An arginine on a loop of the target, flanked by an isoleucine and a proline, is the most distinctive residue of this site: the starting binder meets it with aromatic rings, backbone hydrogen bonds and an acidic side chain. The target is a bacterial RelE/ParE family toxin from a type II toxin-antitoxin system, and the binder is a 122-residue nanobody. All structures and binding effects here are computed, and none is measured.

Target sequence: MGRKVVFRAAAERDLAKLYKDIKESRGEPTVAINYIRRIRSFCEGFAEFPERGMKRDDIRPGLRIIGFERRVAIAFTFDEERVRIGRIFYGGQDYEALLGARE

Starting nanobody: EVQLLESGGGEVQPGGSLRLSCAASGSISSKYDMSWYRQAPGKQREWVSTIYPSGRIKYAESVKGRFTISRDNAKNTLYLQMSSLRAEDTAVYYCARFRDTEDEWFPPGDYWGQGTLVTVKP

This is the structural model for those sequences.
Amino acid sequence: MGRKVVFRAAAERDLAKLYKDIKESRGEPTVAINYIRRIRSFCEGFAEFPERGMKRDDIRPGLRIIGFERRVAIAFTFDEERVRIGRIFYGGQDYEALLGARE
Amino acid sequence: EVQLLESGGGEVQPGGSLRLSCAASGSISSKYDMSWYRQAPGKQREWVSTIYPSGRIKYAESVKGRFTISRDNAKNTLYLQMSSLRAEDTAVYYCARFRDTEDEWFPPGDYWGQGTLVTVKP
Repeated sequence: MGRKVVFRAAAERDLAKLYKDIKESRGEPTVAINYIRRIRSFCEGFAEFPERGMKRDDIRPGLRIIGFERRVAIAFTFDEERVRIGRIFYGGQDYEALLGARE
Repeated sequence: EVQLLESGGGEVQPGGSLRLSCAASGSISSKYDMSWYRQAPGKQREWVSTIYPSGRIKYAESVKGRFTISRDNAKNTLYLQMSSLRAEDTAVYYCARFRDTEDEWFPPGDYWGQGTLVTVKP
């Protein structure tokens, strides 16, 4: 039975920033939109198979990190009802520091 | 803003029991995942157990059947009952509160206590 995939506000802000960054650096709005759409579609696939990625319980209980096309890291959790997409990181972002993993 | 203070640590023989407490200066119930973590000397911090707002509980495999997490919402206190203690349970134990809302899923909404030491003698 598939779970409902929901995007948290922080993840939506991450996607909006990523769109802007790609558009500005590439000058190609269609490329940027299509990339965001592909990320969303990839996340929707977690509905049936959410037990993916690296377990990072050391950061937060149930946290998982999975890569998308080598340039995106997706932080998510799930339970029996929902997959919650919490953050979407791009490129060389230090997502461990951004998630409060150290010290 | 909330502060978390652990207590109840100490020295114990293998097979013994201890009960840890975590006193919170604010609510720990309706919107918060409450967790215990531990860190042994020279090792990475390890998740132990979580109690969710719904009351659902999860344990790390290494402690299942030996540790019991609970909370008293009226006292804003989280507990960890540890039994059948082993040498590998020696660590500083930390209480953590994680906020699970759209705007505060990750820092700054997360809080950690300062820890209480549990030593299980060899």

Numbering runs sequentially along each chain, with no antibody scheme. The arginine is target R60, contacted by F98, R99, W105 and D110 of the binder's third variable loop, CDR3. Binder D100 and D103 pair with target R8 and R13, while framework and CDR2 residues cover target D57, D58 and P61. Each candidate is made from, and compared with, the template, meaning the best design so far.

## Candidate 1

Mutating D to W at position 100 and D to F at position 110 is predicted to impair binding. In the template, these CDR3 aspartates form salt bridges with target R8 and R60, respectively. With aromatics in their place, the binder cannot be placed reliably on the target. Lost charge pairing is a plausible cause, though neither mutation is tested alone. Both are dropped.

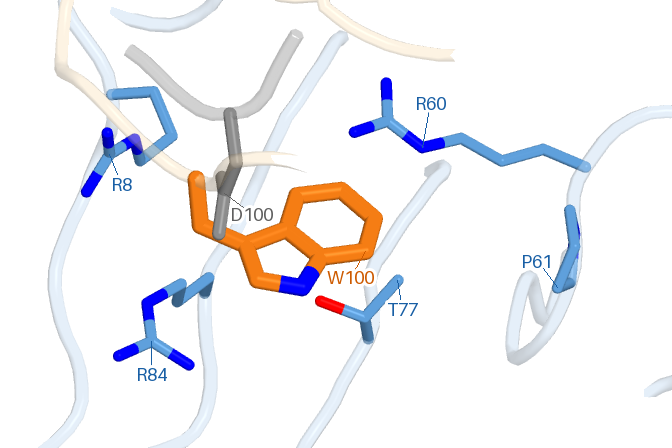
D to W at binder position 100, with the old side chain gray, the new one orange, and target R8, R60, P61, T77 and R84 blue. Only one of the repeated predictions is pictured each time, with dashes for its possible hydrogen bonds; a bond that most other predictions lack is treated as absent in the text.

## Candidate 2

With S to I at position 29, the candidate comes out ahead in the prediction. This CDR1 residue makes no consistent contact with the target in either form. Binder P108 newly rests against target L99, so the effect may be indirect, but the contacts do not establish a cause. I29 enters the template.

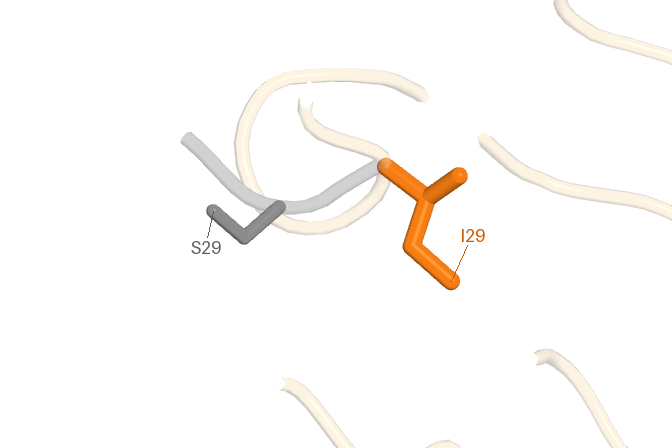
S to I at binder position 29, with the old binder laid onto the new pose and no target residue close enough to draw.

## Candidate 3

E to Y at position 104 gives a poorer predicted binder. Neither side chain holds a steady contact from this CDR3 position. Elsewhere, target R60 trades a salt bridge with binder D33 for one with D110, and target L99 meets binder F106 in place of P108. These exchanges do not clearly explain the result, and E104 stays.

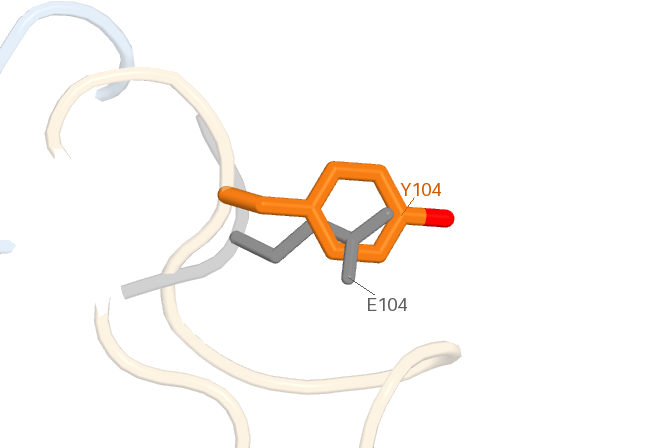
E to Y at binder position 104, with no target residue near enough to show.

## Candidate 4

Together, K to R at position 58, R to D at position 99 and D to Q at position 110 are predicted to strengthen binding. In CDR2, R58 forms a salt bridge with target D57 that the lysine lacks. In CDR3, position 99 keeps its backbone hydrogen bond to target R60, and Q110 grazes target L99, whereas D110 has no stable partner in this template.

Binder W105 and P107 gain contacts with target L63 and G100. Binder D33, W47 and P108 lose theirs with target R60, P61 and L99, respectively. The new salt bridge may contribute, but this candidate cannot separate the mutations. All three are carried forward.

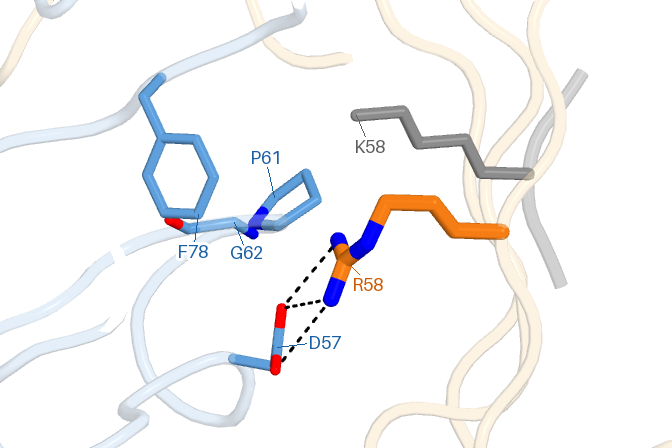
K to R at binder position 58, with target D57, P61, G62 and F78.

## Candidate 5

Predicted binding is reduced by D to Q at position 100. Glutamine preserves this CDR3 residue's backbone hydrogen bond to target R8 but loses the salt bridge, and binder W105 loses contact with target R8 and F76. An amide is polar but neutral, so the result suggests that negative charge matters beside this arginine. The template keeps D100.

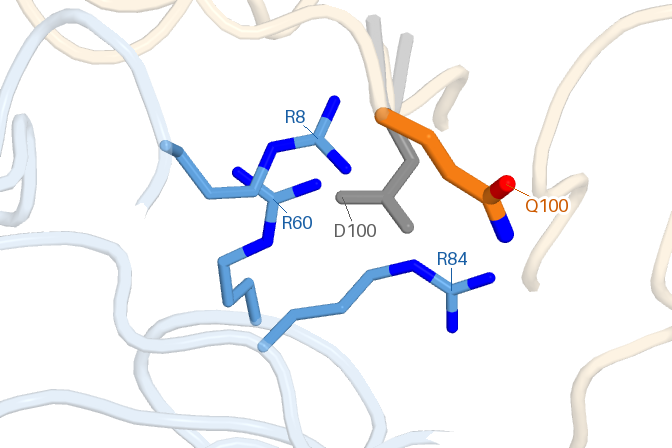
D to Q at binder position 100, with target R8, R60 and R84.

## Candidate 6

T to I at position 50 with T to W at position 101 comes out far behind in the prediction. In CDR2, isoleucine sits against target P61 just as threonine does. In CDR3, T101 only brushes target R8, while W101 lies against target R60, L63, A75 and G86, a surface that binder W105 uses in the template.

Binder Y37 and W47 gain contact with target P61, and binder E102 pairs with target R8. However, binder D100 loses its backbone bond to R8, W105 loses contact with that arginine, and D103 loses its salt bridge to target R13. A second tryptophan may disturb the loop by competing for the same surface, although I50 could share the blame. Neither is kept.

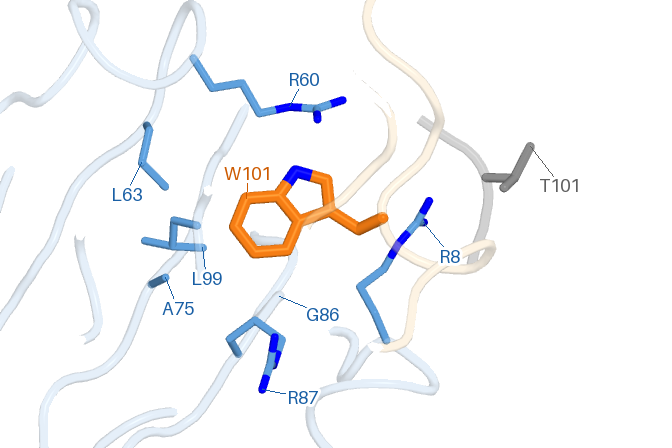
T to W at binder position 101, with the old binder laid onto the new pose and target residues including R8, R60, L63, A75 and G86.

## Candidate 7

Reverting R to K at position 58 is predicted to weaken binding. The salt bridge from CDR2 to target D57 disappears, and lysine finds no other partner. This isolates one mutation from candidate 4. Both side chains are positive, so arginine's advantage probably lies in its reach and its broad guanidinium group, which fits a carboxylate well. R58 remains.

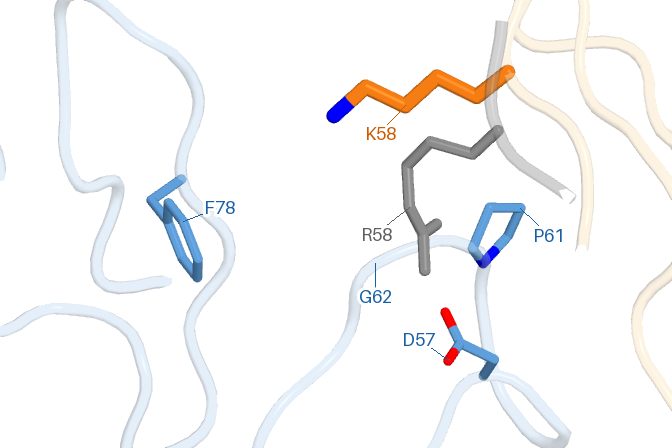
R to K at binder position 58, with target D57, P61, G62 and F78.

## Candidate 8

F to M at position 98 makes a much poorer predicted binder. The phenylalanine, at the start of CDR3, lies against target R60 and P61, while methionine keeps only P61. New contacts from binder W47 to target P61 and binder W105 to target R87 do not compensate. A flat, rigid ring seems to suit the arginine and proline better than a flexible hydrophobic chain, and F98 is retained.

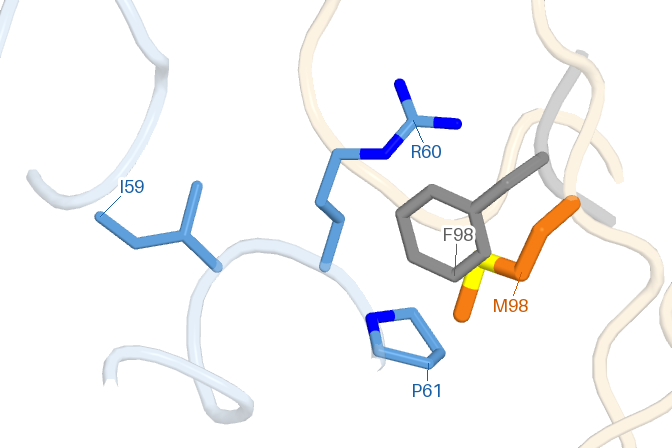
F to M at binder position 98, with target I59, R60 and P61.

## Candidate 9

Combining T to V at position 50, Y to H at position 52 and F to Q at position 98 is predicted to impair binding severely. All three template residues adjoin target P61, with Y52 making only light contact and F98 also meeting target R60. The candidate yields no dependable bound arrangement, so its contacts cannot be read. Losing the F98 ring is a likely contributor, given candidate 8, but the CDR2 mutations may also matter. The template stands.

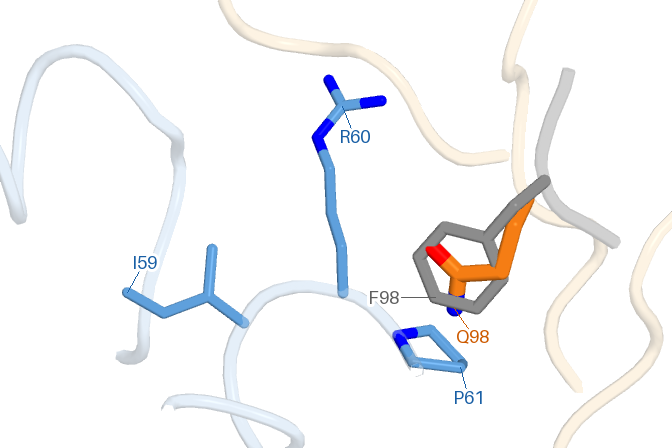
F to Q at binder position 98, with target I59, R60 and P61.

## Candidate 10

After E to D at position 102, predicted binding is essentially unchanged. The CDR3 glutamate leans on target R8 and hydrogen bonds to the backbone of target A9, and the shorter aspartate does neither. Binder D103 and P107 also lose their contacts with target R13 and G100. Why these losses cost so little is unclear. With no gain, E102 stays.

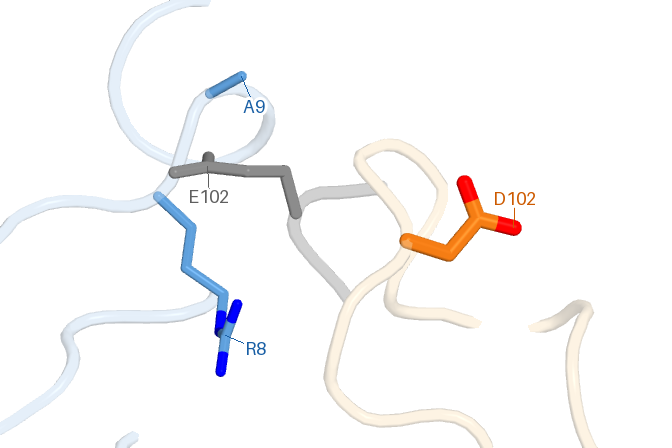
E to D at binder position 102, with target R8 and A9.

## Candidate 11

Y to L at position 52 is predicted to weaken binding greatly. The CDR2 tyrosine only skims target P61 and G62. Leucine has no lasting contact, and binder W105 loses touch with target A75. The penalty exceeds what these contacts suggest, so the tyrosine may help shape the binding surface. It stays in the template.

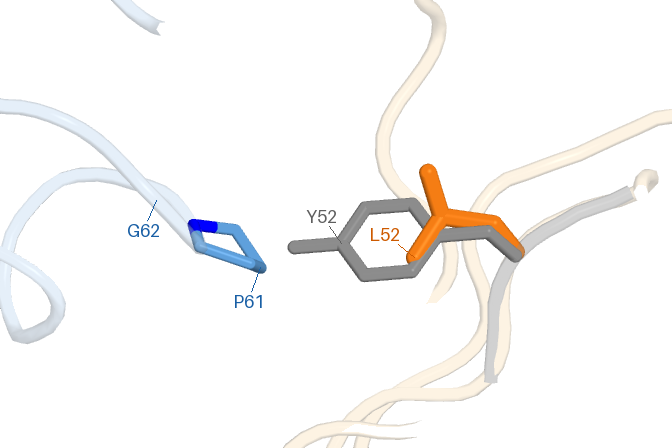
Y to L at binder position 52, with target P61 and G62.

## Candidate 12

Predicted binding is sharply reduced by S to Y at position 35. The small CDR1 serine lies just within reach of target P61, and with tyrosine the modelled complex becomes uncertain. There may be no room for a large ring where the target loop meets the nanobody. The mutation is discarded.

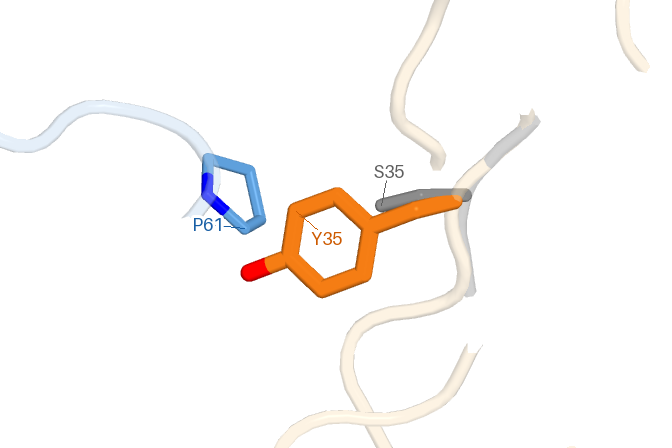
S to Y at binder position 35, with the variant laid onto the template's pose beside target P61.

## Candidate 13

R to N at position 56 comes out behind in the prediction. The CDR2 arginine makes glancing contact with target F78, D79 and E80, which asparagine does not maintain, and binder P107 parts from target G100. A long, positive side chain plausibly suits this acidic edge even without a steady salt bridge. R56 is kept.

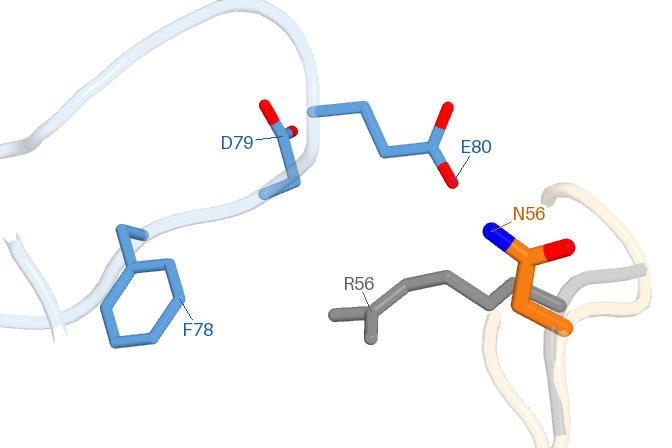
R to N at binder position 56, with target F78, D79 and E80.

## Candidate 14

F to G at position 106 yields a better predicted binder. The CDR3 phenylalanine rests on target R87, whereas glycine makes only faint contact with target R60 and L98. Its neighbours gain interactions: binder E102 forms a backbone hydrogen bond to target R8, D103 bonds to the backbone of target A10, and E104 pairs with target R13. Less bulk and more backbone freedom may let the loop settle against the target. G106 joins the template.

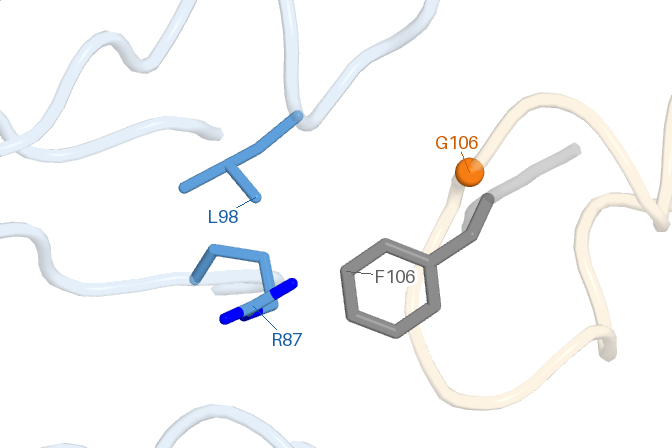
F to G at binder position 106, with target R87 and L98.

## Candidate 15

D to S at position 100 plus E to H at position 104 is predicted to impair binding. Serine keeps the backbone bond to target R8 but gives up the salt bridge. Histidine merely brushes target A10, losing glutamate's salt bridge to target R13 and backbone bond to target R87. Binder Q110 also loses a hydrogen bond to the backbone of target L99. Removing acids from CDR3 probably hurts on this basic surface, consistent with candidate 5, but each mutation's share is unknown. Both are dropped.

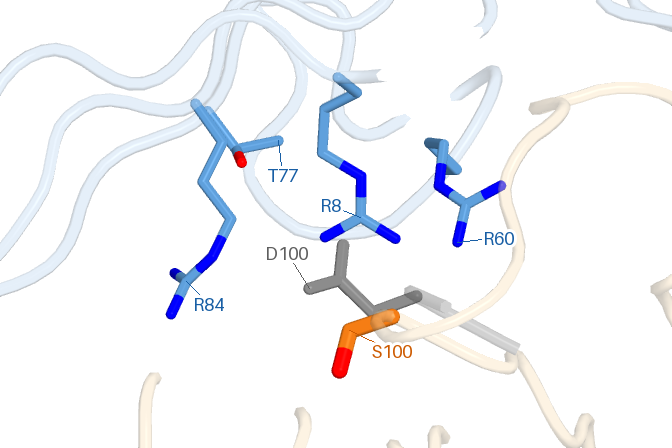
D to S at binder position 100, with target R8, R60, T77 and R84.

## Candidate 16

T to S at position 101 with E to G at position 104 is predicted to improve binding. Serine keeps threonine's backbone hydrogen bond to target R8. Glycine surrenders the links to target R13 and R87 and only grazes target R60, which gains a salt bridge with binder D100.

Binder E102 exchanges its backbone bond to target R8 for a packing contact, and binder D103 and Q110 lose their bonds to target A10 and L99. Binder R45 approaches target R102, a potentially repulsive pairing. A more flexible CDR3 may position D100 well enough to outweigh these costs, though neither mutation can be credited alone. Both are carried forward.

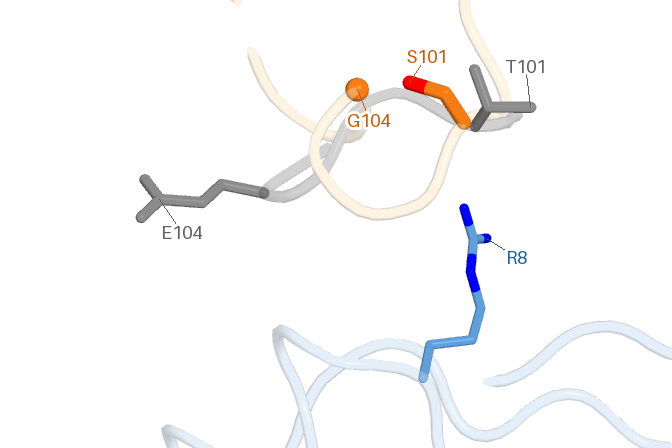
E to G at binder position 104 and T to S at position 101, with the old binder laid onto the new pose beside target R8.

## The final design and what the target favors

Candidate 16 is the best design overall, far ahead of the start in the prediction and with a confidently modelled interface. Its new residues are I29, R58, D99, S101, G104, G106 and Q110.

Final nanobody: EVQLLESGGGEVQPGGSLRLSCAASGSIISKYDMSWYRQAPGKQREWVSTIYPSGRIRYAESVKGRFTISRDNAKNTLYLQMSSLRAEDTAVYYCARFDDSEDGWGPPGQYWGQGTLVTVKP

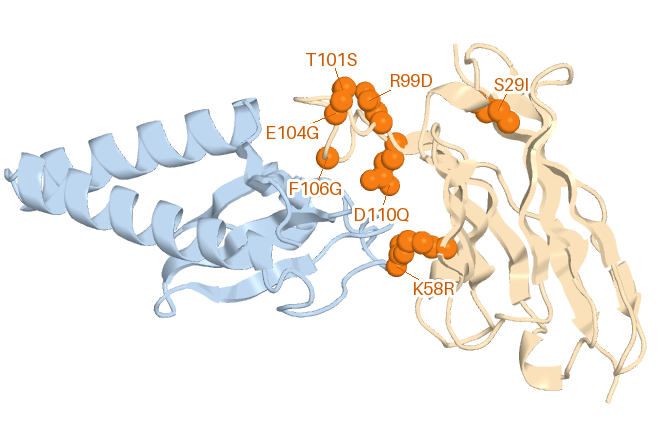
The final complex, with the target pale blue, the binder pale orange and the side chains that differ from the start as orange spheres.

The predictions favor a binder that fits closely around the target loop from D57 to P61. On the binder, that means an aromatic F98 against target R60 and P61, tyrosine at 52, a small residue at 35, and arginine at 58 to pair with target D57. Binder Y37, W47 and T50 complete this surface, and arginine is preferred over asparagine at 56.

In CDR3, they favor aspartate at 100, which in the final model pairs with target R8, R60 and R84, supported by binder E102 and D103 facing target R8 and R13. Binder W105 covers the patch around target L63, A75 and G86, although no mutation tests it directly. Glycine is favored at 106, and at 104 when accompanied by S101.

The predictions argue against neutralizing binder D100, replacing the rings at 52 or 98 with aliphatic chains, and putting tyrosine at 35 or 104. Tryptophan at 101 is also disfavored, at least together with I50. Overall, this target appears to want well-placed acids and aromatic anchors, with small residues between them that let the loop fit.